Mutations in a minibinder designed against bacterial peptide deformylase

The binder covered a patch of bacterial peptide deformylase where a loop near the N-terminus met helix and strand segments near the C-terminus. This surface offered tyrosine, proline and aliphatic side chains, interspersed with charged ones. Nothing was measured experimentally, and all structures and effects described here were computed.

Target sequence: MPAFPVILYPDPRLKMACESVGVVDDAVRQLIQDLLDTMDAGPPRTVGIAAPQIGAMTRVAIVDIGRNPKHEGLGHGYLALVNPTIVAHTGEQIGREGCLSLPDYTANIRRWERITVEALDPNGAPVRIESEGFEAVVLQHEIDHLDGILFLDRVANVKTDLFQRRKK

Starting binder, 68 residues with three helices: MSRRERRRARRREILRELAEEEGLLPQTLEEVEAFLREEFGQDIDDLSDAQFVVVVRMRNQYLQQQRQ

Structure prediction before any mutation:
Amino acid sequence: MPAFPVILYPDPRLKMACESVGVVDDAVRQLIQDLLDTMDAGPPRTVGIAAPQIGAMTRVAIVDIGRNPKHEGLGHGYLALVNPTIVAHTGEQIGREGCLSLPDYTANIRRWERITVEALDPNGAPVRIESEGFEAVVLQHEIDHLDGILFLDRVANVKTDLFQRRKK
Amino acid sequence: MSRRERRRARRREILRELAEEEGLLPQTLEEVEAFLREEFGQDIDDLSDAQFVVVVRMRNQYLQQQRQ
Repeated sequence: MPAFPVILYPDPRLKMACESVGVVDDAVRQLIQDLLDTMDAGPPRTVGIAAPQIGAMTRVAIVDIGRNPKHEGLGHGYLALVNPTIVAHTGEQIGREGCLSLPDYTANIRRWERITVEALDPNGAPVRIESEGFEAVVLQHEIDHLDGILFLDRVANVKTDLFQRRKK
Repeated sequence: MSRRERRRARRREILRELAEEEGLLPQTLEEVEAFLREEFGQDIDDLSDAQFVVVVRMRNQYLQQQRQ
């Protein structure tokens, strides 16, 4: 049973910037666990989730691309990030993105190919992550959520880049 | 012509195309705008075109449910 239901577009909380964490404490660690529980209760192979997707307006996100076997062994594995900030970037790539908060849609989205992220871990220790490829796409997606930005905001051409999933 | 006017003209074209290609129930830009404001407290001018498409389809689904 998930700790919280996933917030769906067009709920206005998805379009609001989250507040930074001053101290990484037990409340923040509980939020990280709530995000994990929500991700585990949802669709298999979900690779990331951000706090506003469960209604917590706090700059916390989880990324773990290895949850999809296609990417096993790539990237940094499980990442729980507090106050993540992209401090450097190079290159461009196009990735196909979906989102728990938009279950009926995917889109082709342009992202930076390589990024450097600085953040705090669940113990408040600083971490610096150099990421590329699919993991960099997921990191940018989740950090966008913390800024109130959805992948829909980054669709260049609705006719060619936005896809609706077929439902039975 | 202002940026807003160009965006609204583009949005009317998107509505026409969605209706023709997907067979949506008739909708005007003004009706979608009112729906967004009344149901979600949001301004249509703050949406990307992709967000607009999603809202139009959502309202169409709502309208179809009312006809059942």

Each trial mutated the best binder so far, called the parent.

Trial 1 introduced Glu17Trp/Ser48Phe/Val54Tyr. Glu17 in helix 1 formed a salt bridge with target Lys159, loop residue Ser48 hydrogen-bonded to the backbone of target Leu152, and Val54 in helix 3 rested against target Tyr9, Tyr105 and Leu152. With these mutations in place, predicted binding fell sharply. No reliable complex emerged, possibly because the aromatic rings crowded the interface.

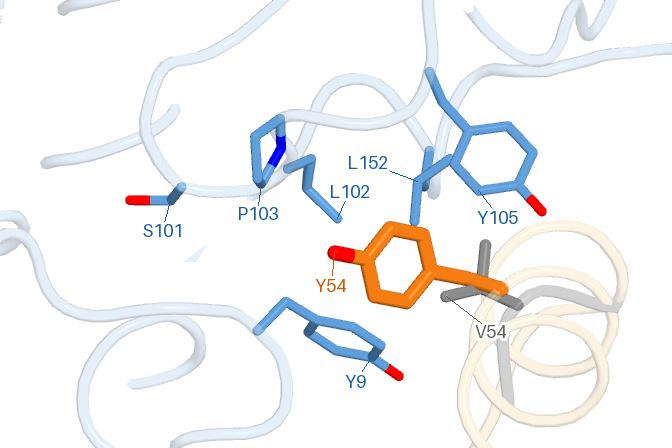
Val54Tyr, with the old side chain gray, the new one orange, and target residues including Tyr9, Tyr105 and Leu152 blue. Dashes in these pictures mark polar contacts in a single prediction; the text goes by what most predictions agree on, which may be fewer bonds.

Trial 2 made Leu15Ala/Glu31Asp in helices 1 and 2, where neither residue had steady target contact. The mutations compromised predicted affinity. Both sites stayed off the interface, yet binder Arg57 lost its hydrogen bond to target Tyr105, suggesting an indirect effect through the fold.

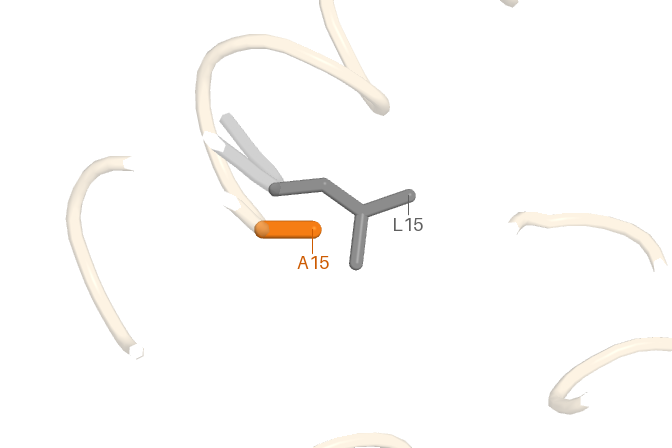
Leu15Ala, with no target residue near enough to draw.

Trial 3 tested Glu17Asp/Ala50Glu/Gln51Asp. Glu17 paired with target Lys159. In helix 3, Ala50 contacted target Leu152 and Val155, while Gln51 lay against target Tyr9 and Leu152 and hydrogen-bonded to Asp153. The set was expected to weaken binding greatly. The binder could not be placed with confidence, perhaps because it brought carboxylates against hydrophobic residues and the acidic target Asp153.

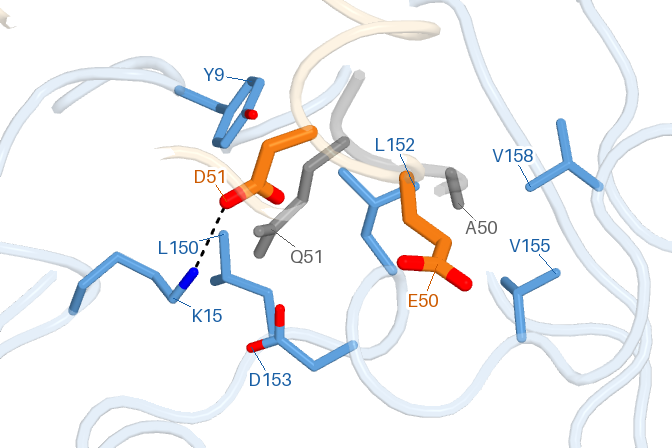
Ala50Glu/Gln51Asp beside target Tyr9, Leu152, Asp153 and Val155.

Trial 4 placed Ala50Gly/Arg57His/Gln61Glu in helix 3. Ala50 touched target Leu152 and Val155, Arg57 packed against and hydrogen-bonded to target Tyr105, and Gln61 had no steady partner. The variant showed improved modelled binding and became the parent. Gly50 only grazed the target, while His57 contacted target Tyr105 and Gln164, hydrogen-bonding to the latter. Binder Ile14, Glu17 and Gln42 gained contacts with target Val158, Lys159 and Lys15, respectively, and binder Ser48 lost its bond to the target backbone. Smaller side chains may have let the helix settle differently, though no mutation was isolated.

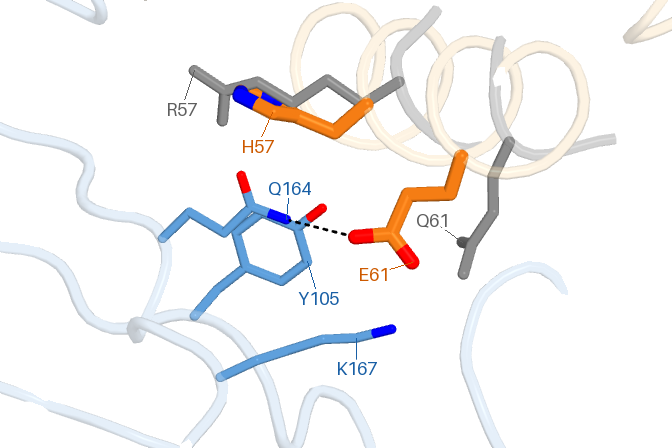
Arg57His/Gln61Glu beside target Tyr105, Gln164 and Lys167.

Trial 5 tested Gln42Arg/Asp49Met/Gly50Asn. Loop residue Gln42 hydrogen-bonded to target Lys15 and the Pro10 backbone. In helix 3, Asp49 grazed target Val158, and Gly50 grazed target Leu152, Val158 and Leu162. The computed binding call was a large loss. No dependable pose remained. Arginine may have been repelled by target Lys15, or asparagine may have lacked room.

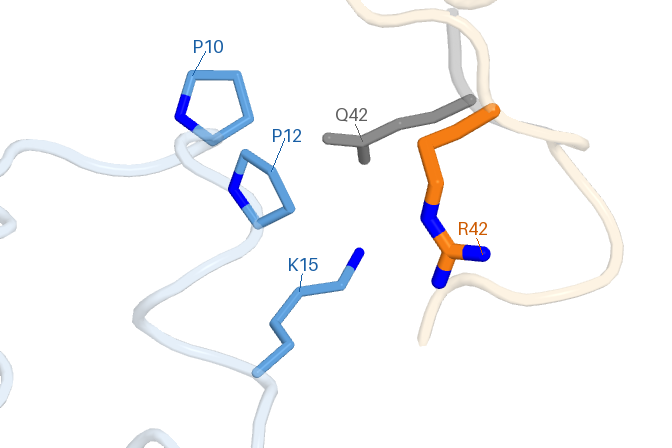
Gln42Arg overlaid on the parent's pose, beside target Pro10, Pro12 and Lys15.

Trial 6 made Phe40Tyr/Asp49Phe. Phe40 in helix 2 rested on target Pro10, and Asp49 lightly touched target Val158. With this pair in place, predicted binding rose, and the variant became the parent. Both positions kept their contacts. The salt bridge to target Lys159 passed from binder Glu17 to Glu21, binder His57 gained a hydrogen bond to target Tyr105, and binder Gln42 lost its bond to target Lys15. Phenylalanine plausibly suited the hydrophobic surroundings better than aspartate, although Tyr40 could also have contributed.

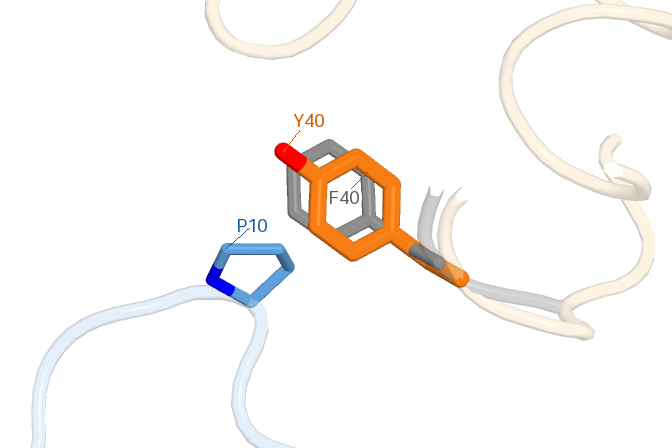
Phe40Tyr beside target Pro10.

Trial 7 introduced Glu21Asn/Gln51Val/His57Asn. Glu21 in helix 1 paired with target Lys159, Gln51 engaged target Tyr9, Lys15, Leu152 and Asp153, and His57 met target Tyr105 and Gln164. The mutations compromised modelled affinity. The salt bridge disappeared, Val51 reached only target Tyr9, and Asn57 kept only the hydrogen bond to target Tyr105. The shorter side chains probably covered too little surface.

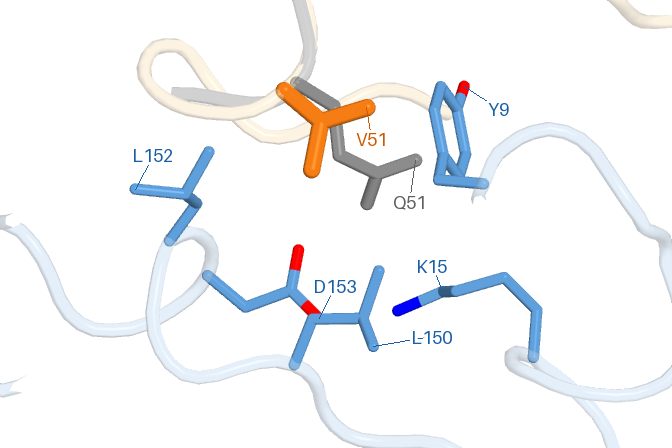
Gln51Val beside target Tyr9, Lys15, Leu152 and Asp153.

Trial 8 tested Ile14Ala, at a helix 1 residue that lay against target Val158. It was expected to weaken binding substantially. Ala14 had no steady contact, while binder Leu18 and Glu22 met target Val158 and Lys159, respectively. Isoleucine's bulk had probably held helix 1 in position.

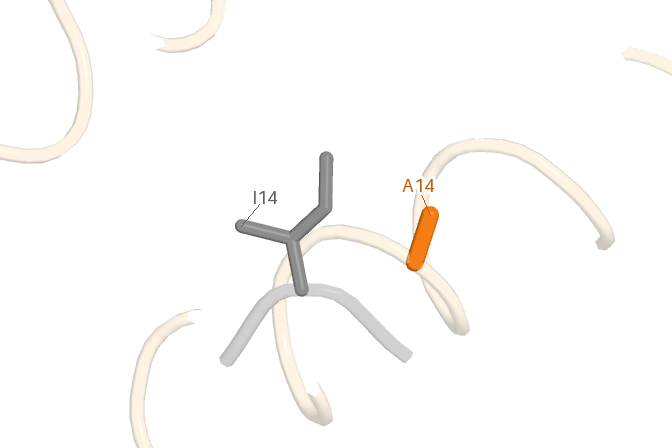
Ile14Ala with the parent overlaid on the new pose and no target residue near enough to draw.

Trial 9 placed Phe49Asp/Val54Ile/Met58Leu in helix 3. Phe49 grazed target Val158, Val54 contacted target Tyr9, Tyr105 and Leu152, and Met58 rested on target Pro10. The variant showed greatly reduced predicted binding. The new residues kept the same partners, although binder His57 lost its hydrogen bond to target Tyr105. The contacts did not reveal which mutation was responsible.

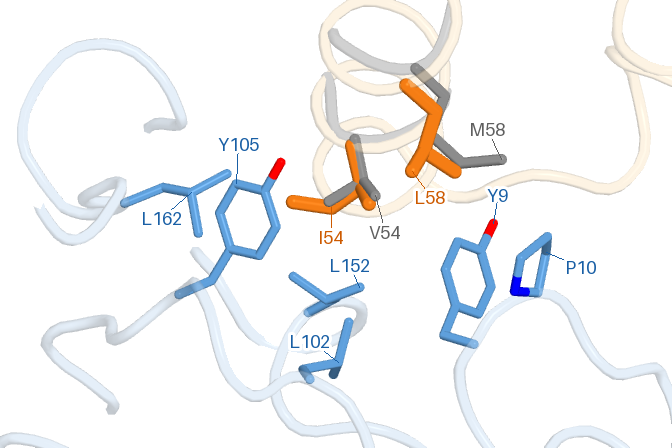
Val54Ile/Met58Leu beside target Tyr9, Pro10, Tyr105 and Leu152.

Trial 10 made Met58Leu alone, at the contact with target Pro10. The computed binding call was essentially no change, and the parent was retained. Leu58 kept the contact, so the preceding loss more likely involved Phe49Asp, Val54Ile or both.

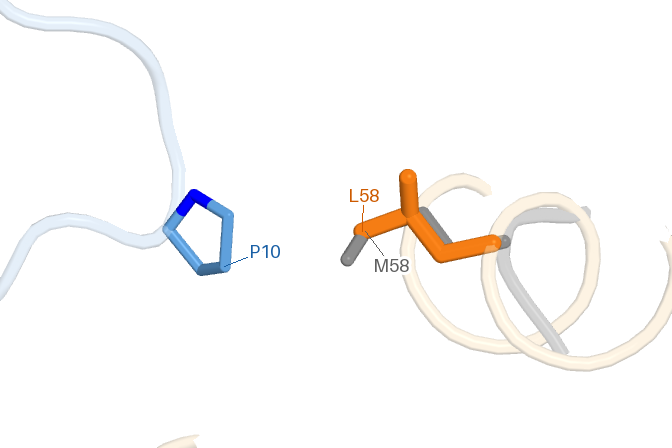
Met58Leu beside target Pro10.

Trial 11 tested Glu22Asp/Phe35Trp/Gly50Ala. Glu22 in helix 1 brushed target Gln164, Phe35 in helix 2 had no steady target contact, and Gly50 grazed target Leu152, Val158 and Leu162. With these mutations in place, modelled binding fell steeply. Ala50 met target Leu152 and Val155, but binder Ile14 left target Val158 and binder Ser48 lost a hydrogen bond to target Asp153. Even a methyl group may have displaced the binder, though the other mutations could not be excluded.

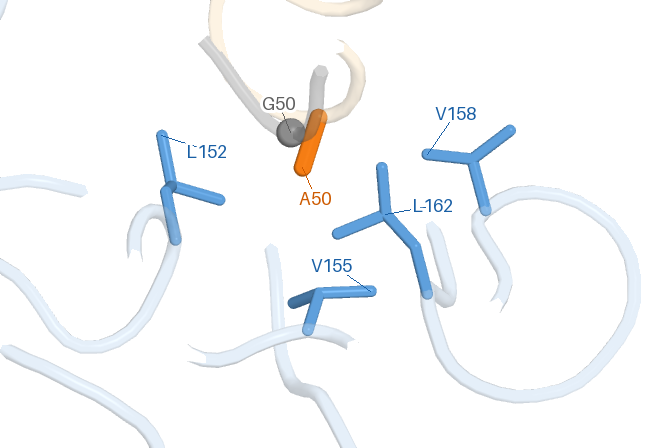
Gly50Ala beside target Leu152, Val155, Val158 and Leu162.

Trial 12 introduced Arg10Lys/Leu47Ala. Arg10 in helix 1 brushed target Asn157 and Val158, and loop residue Leu47 brushed target Tyr9. The mutations lowered predicted affinity. Neither replacement held a steady contact, so these marginal interactions, or leucine's support of the loop, may have mattered.

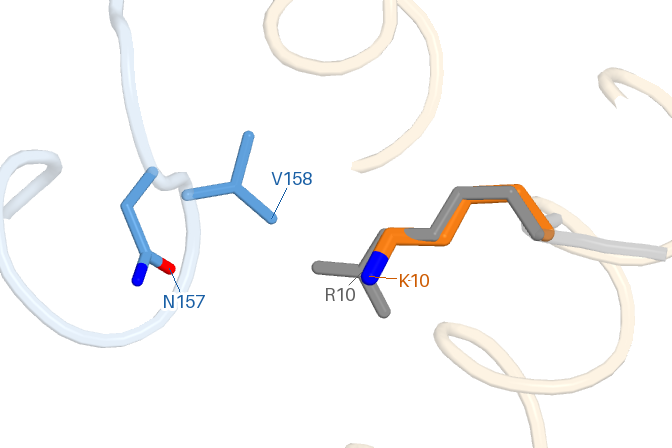
Arg10Lys beside target Asn157 and Val158.

Trial 13 made Gly50Glu, where glycine skimmed target Leu152, Val158 and Leu162. It was expected to weaken binding severely. No reliable complex emerged, suggesting that this close hydrophobic approach could not accommodate a long, charged side chain.

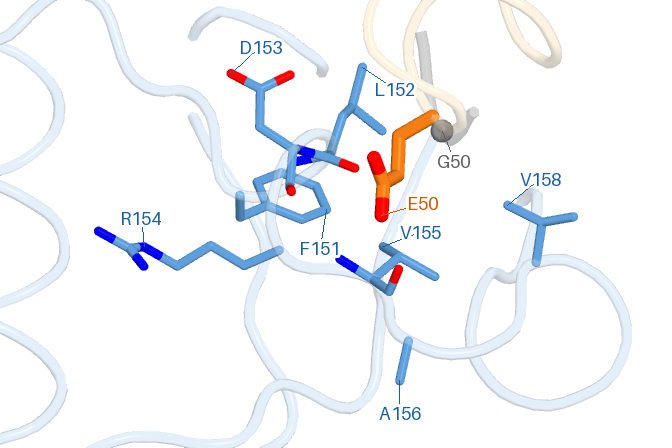
Gly50Glu overlaid on the parent's pose, beside target Leu152, Asp153, Val155 and Val158.

Trial 14 tested Tyr40Phe/Gly50Glu/Gln51Met. Tyr40 rested on target Pro10, Gly50 skimmed the patch around target Leu152, and Gln51 engaged target Tyr9, Lys15, Leu152 and Asp153. The variant showed much weaker computed binding. Its placement was uncertain, and since Gly50Glu alone had done the same, the other mutations could not be judged.

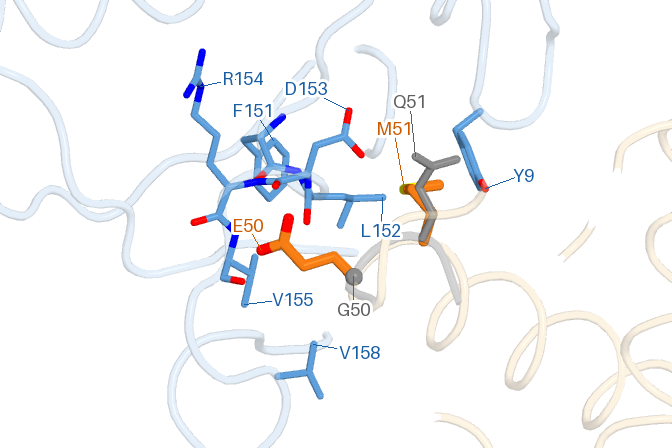
Gly50Glu/Gln51Met overlaid on the parent's pose, beside target Tyr9, Leu152, Asp153 and Val155.

Trial 15 made Phe49Leu, at a residue in light contact with target Val158. The predicted binding call was a large loss. Leu49 still grazed that valine, but binder Leu18 replaced Ile14 against it. The direct contact did not explain the result, although the ring may have helped position helix 1.

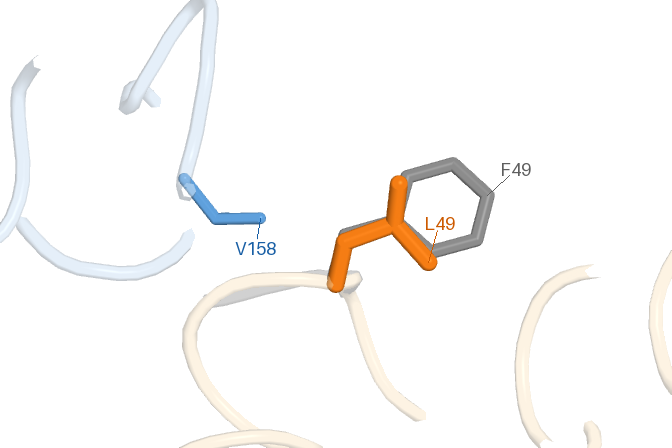
Phe49Leu beside target Val158.

Trial 16 tested Gln51Leu. Gln51 hydrogen-bonded to target Tyr9 and Asp153 and lay against target Tyr9, Lys15 and Leu152. With Gln51Leu in place, predicted binding rose, and the variant became the parent. Leu51 nestled among target Tyr9, Lys15, Leu150, Leu152 and Asp153. Better nonpolar packing apparently outweighed losing the hydrogen bonds, the salt bridge from binder Glu21, and the contact of binder Val54 with target Leu152.

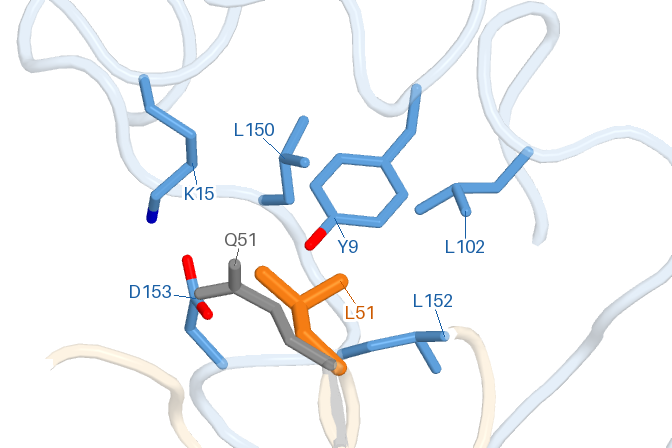
Gln51Leu beside target Tyr9, Lys15, Leu150, Leu152 and Asp153.

Trial 17 introduced Glu61Asn, at a helix 3 position without steady target contact. The mutation left modelled affinity about the same and was not kept. Binder Glu22 gained a hydrogen bond to target Gln164, but Asn61 stayed off the interface, which probably explained the tolerance.

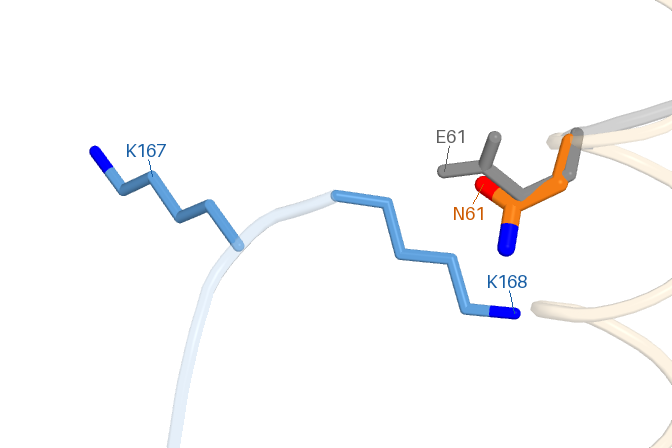
Glu61Asn beside target Lys167 and Lys168.

Trial 18 made Ala19Leu/Pro26Asn/Ile44Val, the first in helix 1 and the others in loops, all without steady target contact. The set was expected to weaken binding greatly. The new residues stayed off the target, but binder Leu18 replaced Ile14 on target Val158, and binder Leu51 lost contact with target Asp153. The salt bridge from binder Glu21 returned. Altered internal packing or loop shape may have shifted the helices.

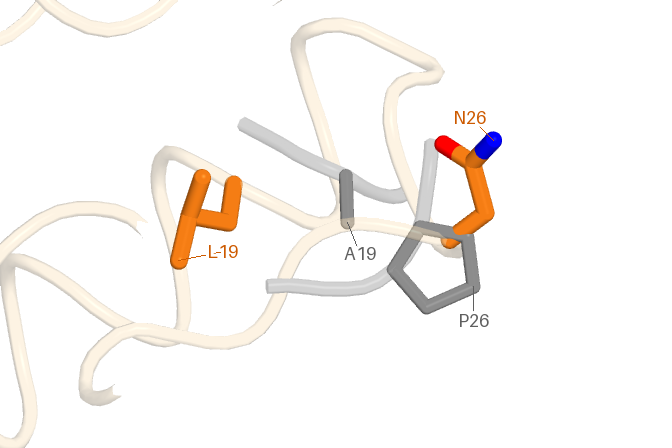
Ala19Leu/Pro26Asn with the parent overlaid on the new pose and no target residue near enough to draw.

The best design came from trial 16 and carried Phe40Tyr/Asp49Phe/Ala50Gly/Gln51Leu/Arg57His/Gln61Glu. Its interface was confidently modelled, and its predicted binding was far better than that of the start.

Final binder sequence: MSRRERRRARRREILRELAEEEGLLPQTLEEVEAFLREEYGQDIDDLSFGLFVVVVHMRNEYLQQQRQ

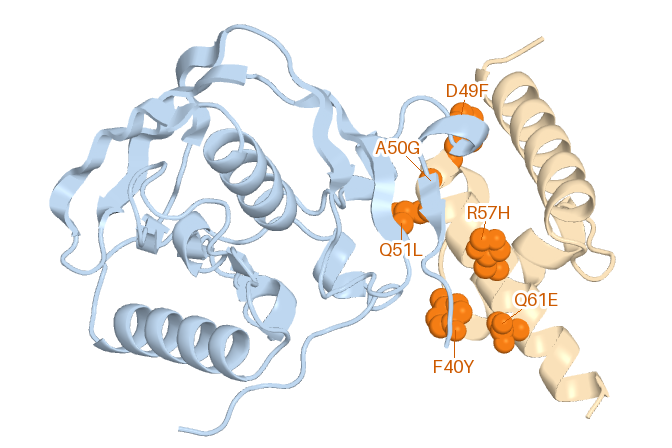
The final complex, with the target pale blue, the binder pale orange and side chains that differ from the start as orange spheres.

Overall, the predictions favored a largely hydrophobic helix 3 lying close against the target. They preferred glycine at binder position 50, leucine at 51 between target Tyr9 and Leu152, and phenylalanine at 49 despite its slight contact. Binder Val53 covered target Val158 and Leu162, Val54 met target Tyr9, Leu102 and Tyr105, and His57 combined packing with a hydrogen bond to target Tyr105. Target Pro10 was enclosed by an aromatic residue at binder position 40, methionine or leucine at 58, and binder Gln42, which bonded to its backbone. Helix 1 fared best with the bulky Ile14 on target Val158, whereas a salt bridge to target Lys159 appeared dispensable. The predictions disfavored glutamate, and possibly any side chain, at position 50, as well as smaller residues at 14 or 49. Several combined mutations away from the interface also fared poorly, suggesting that the supporting fold was best preserved.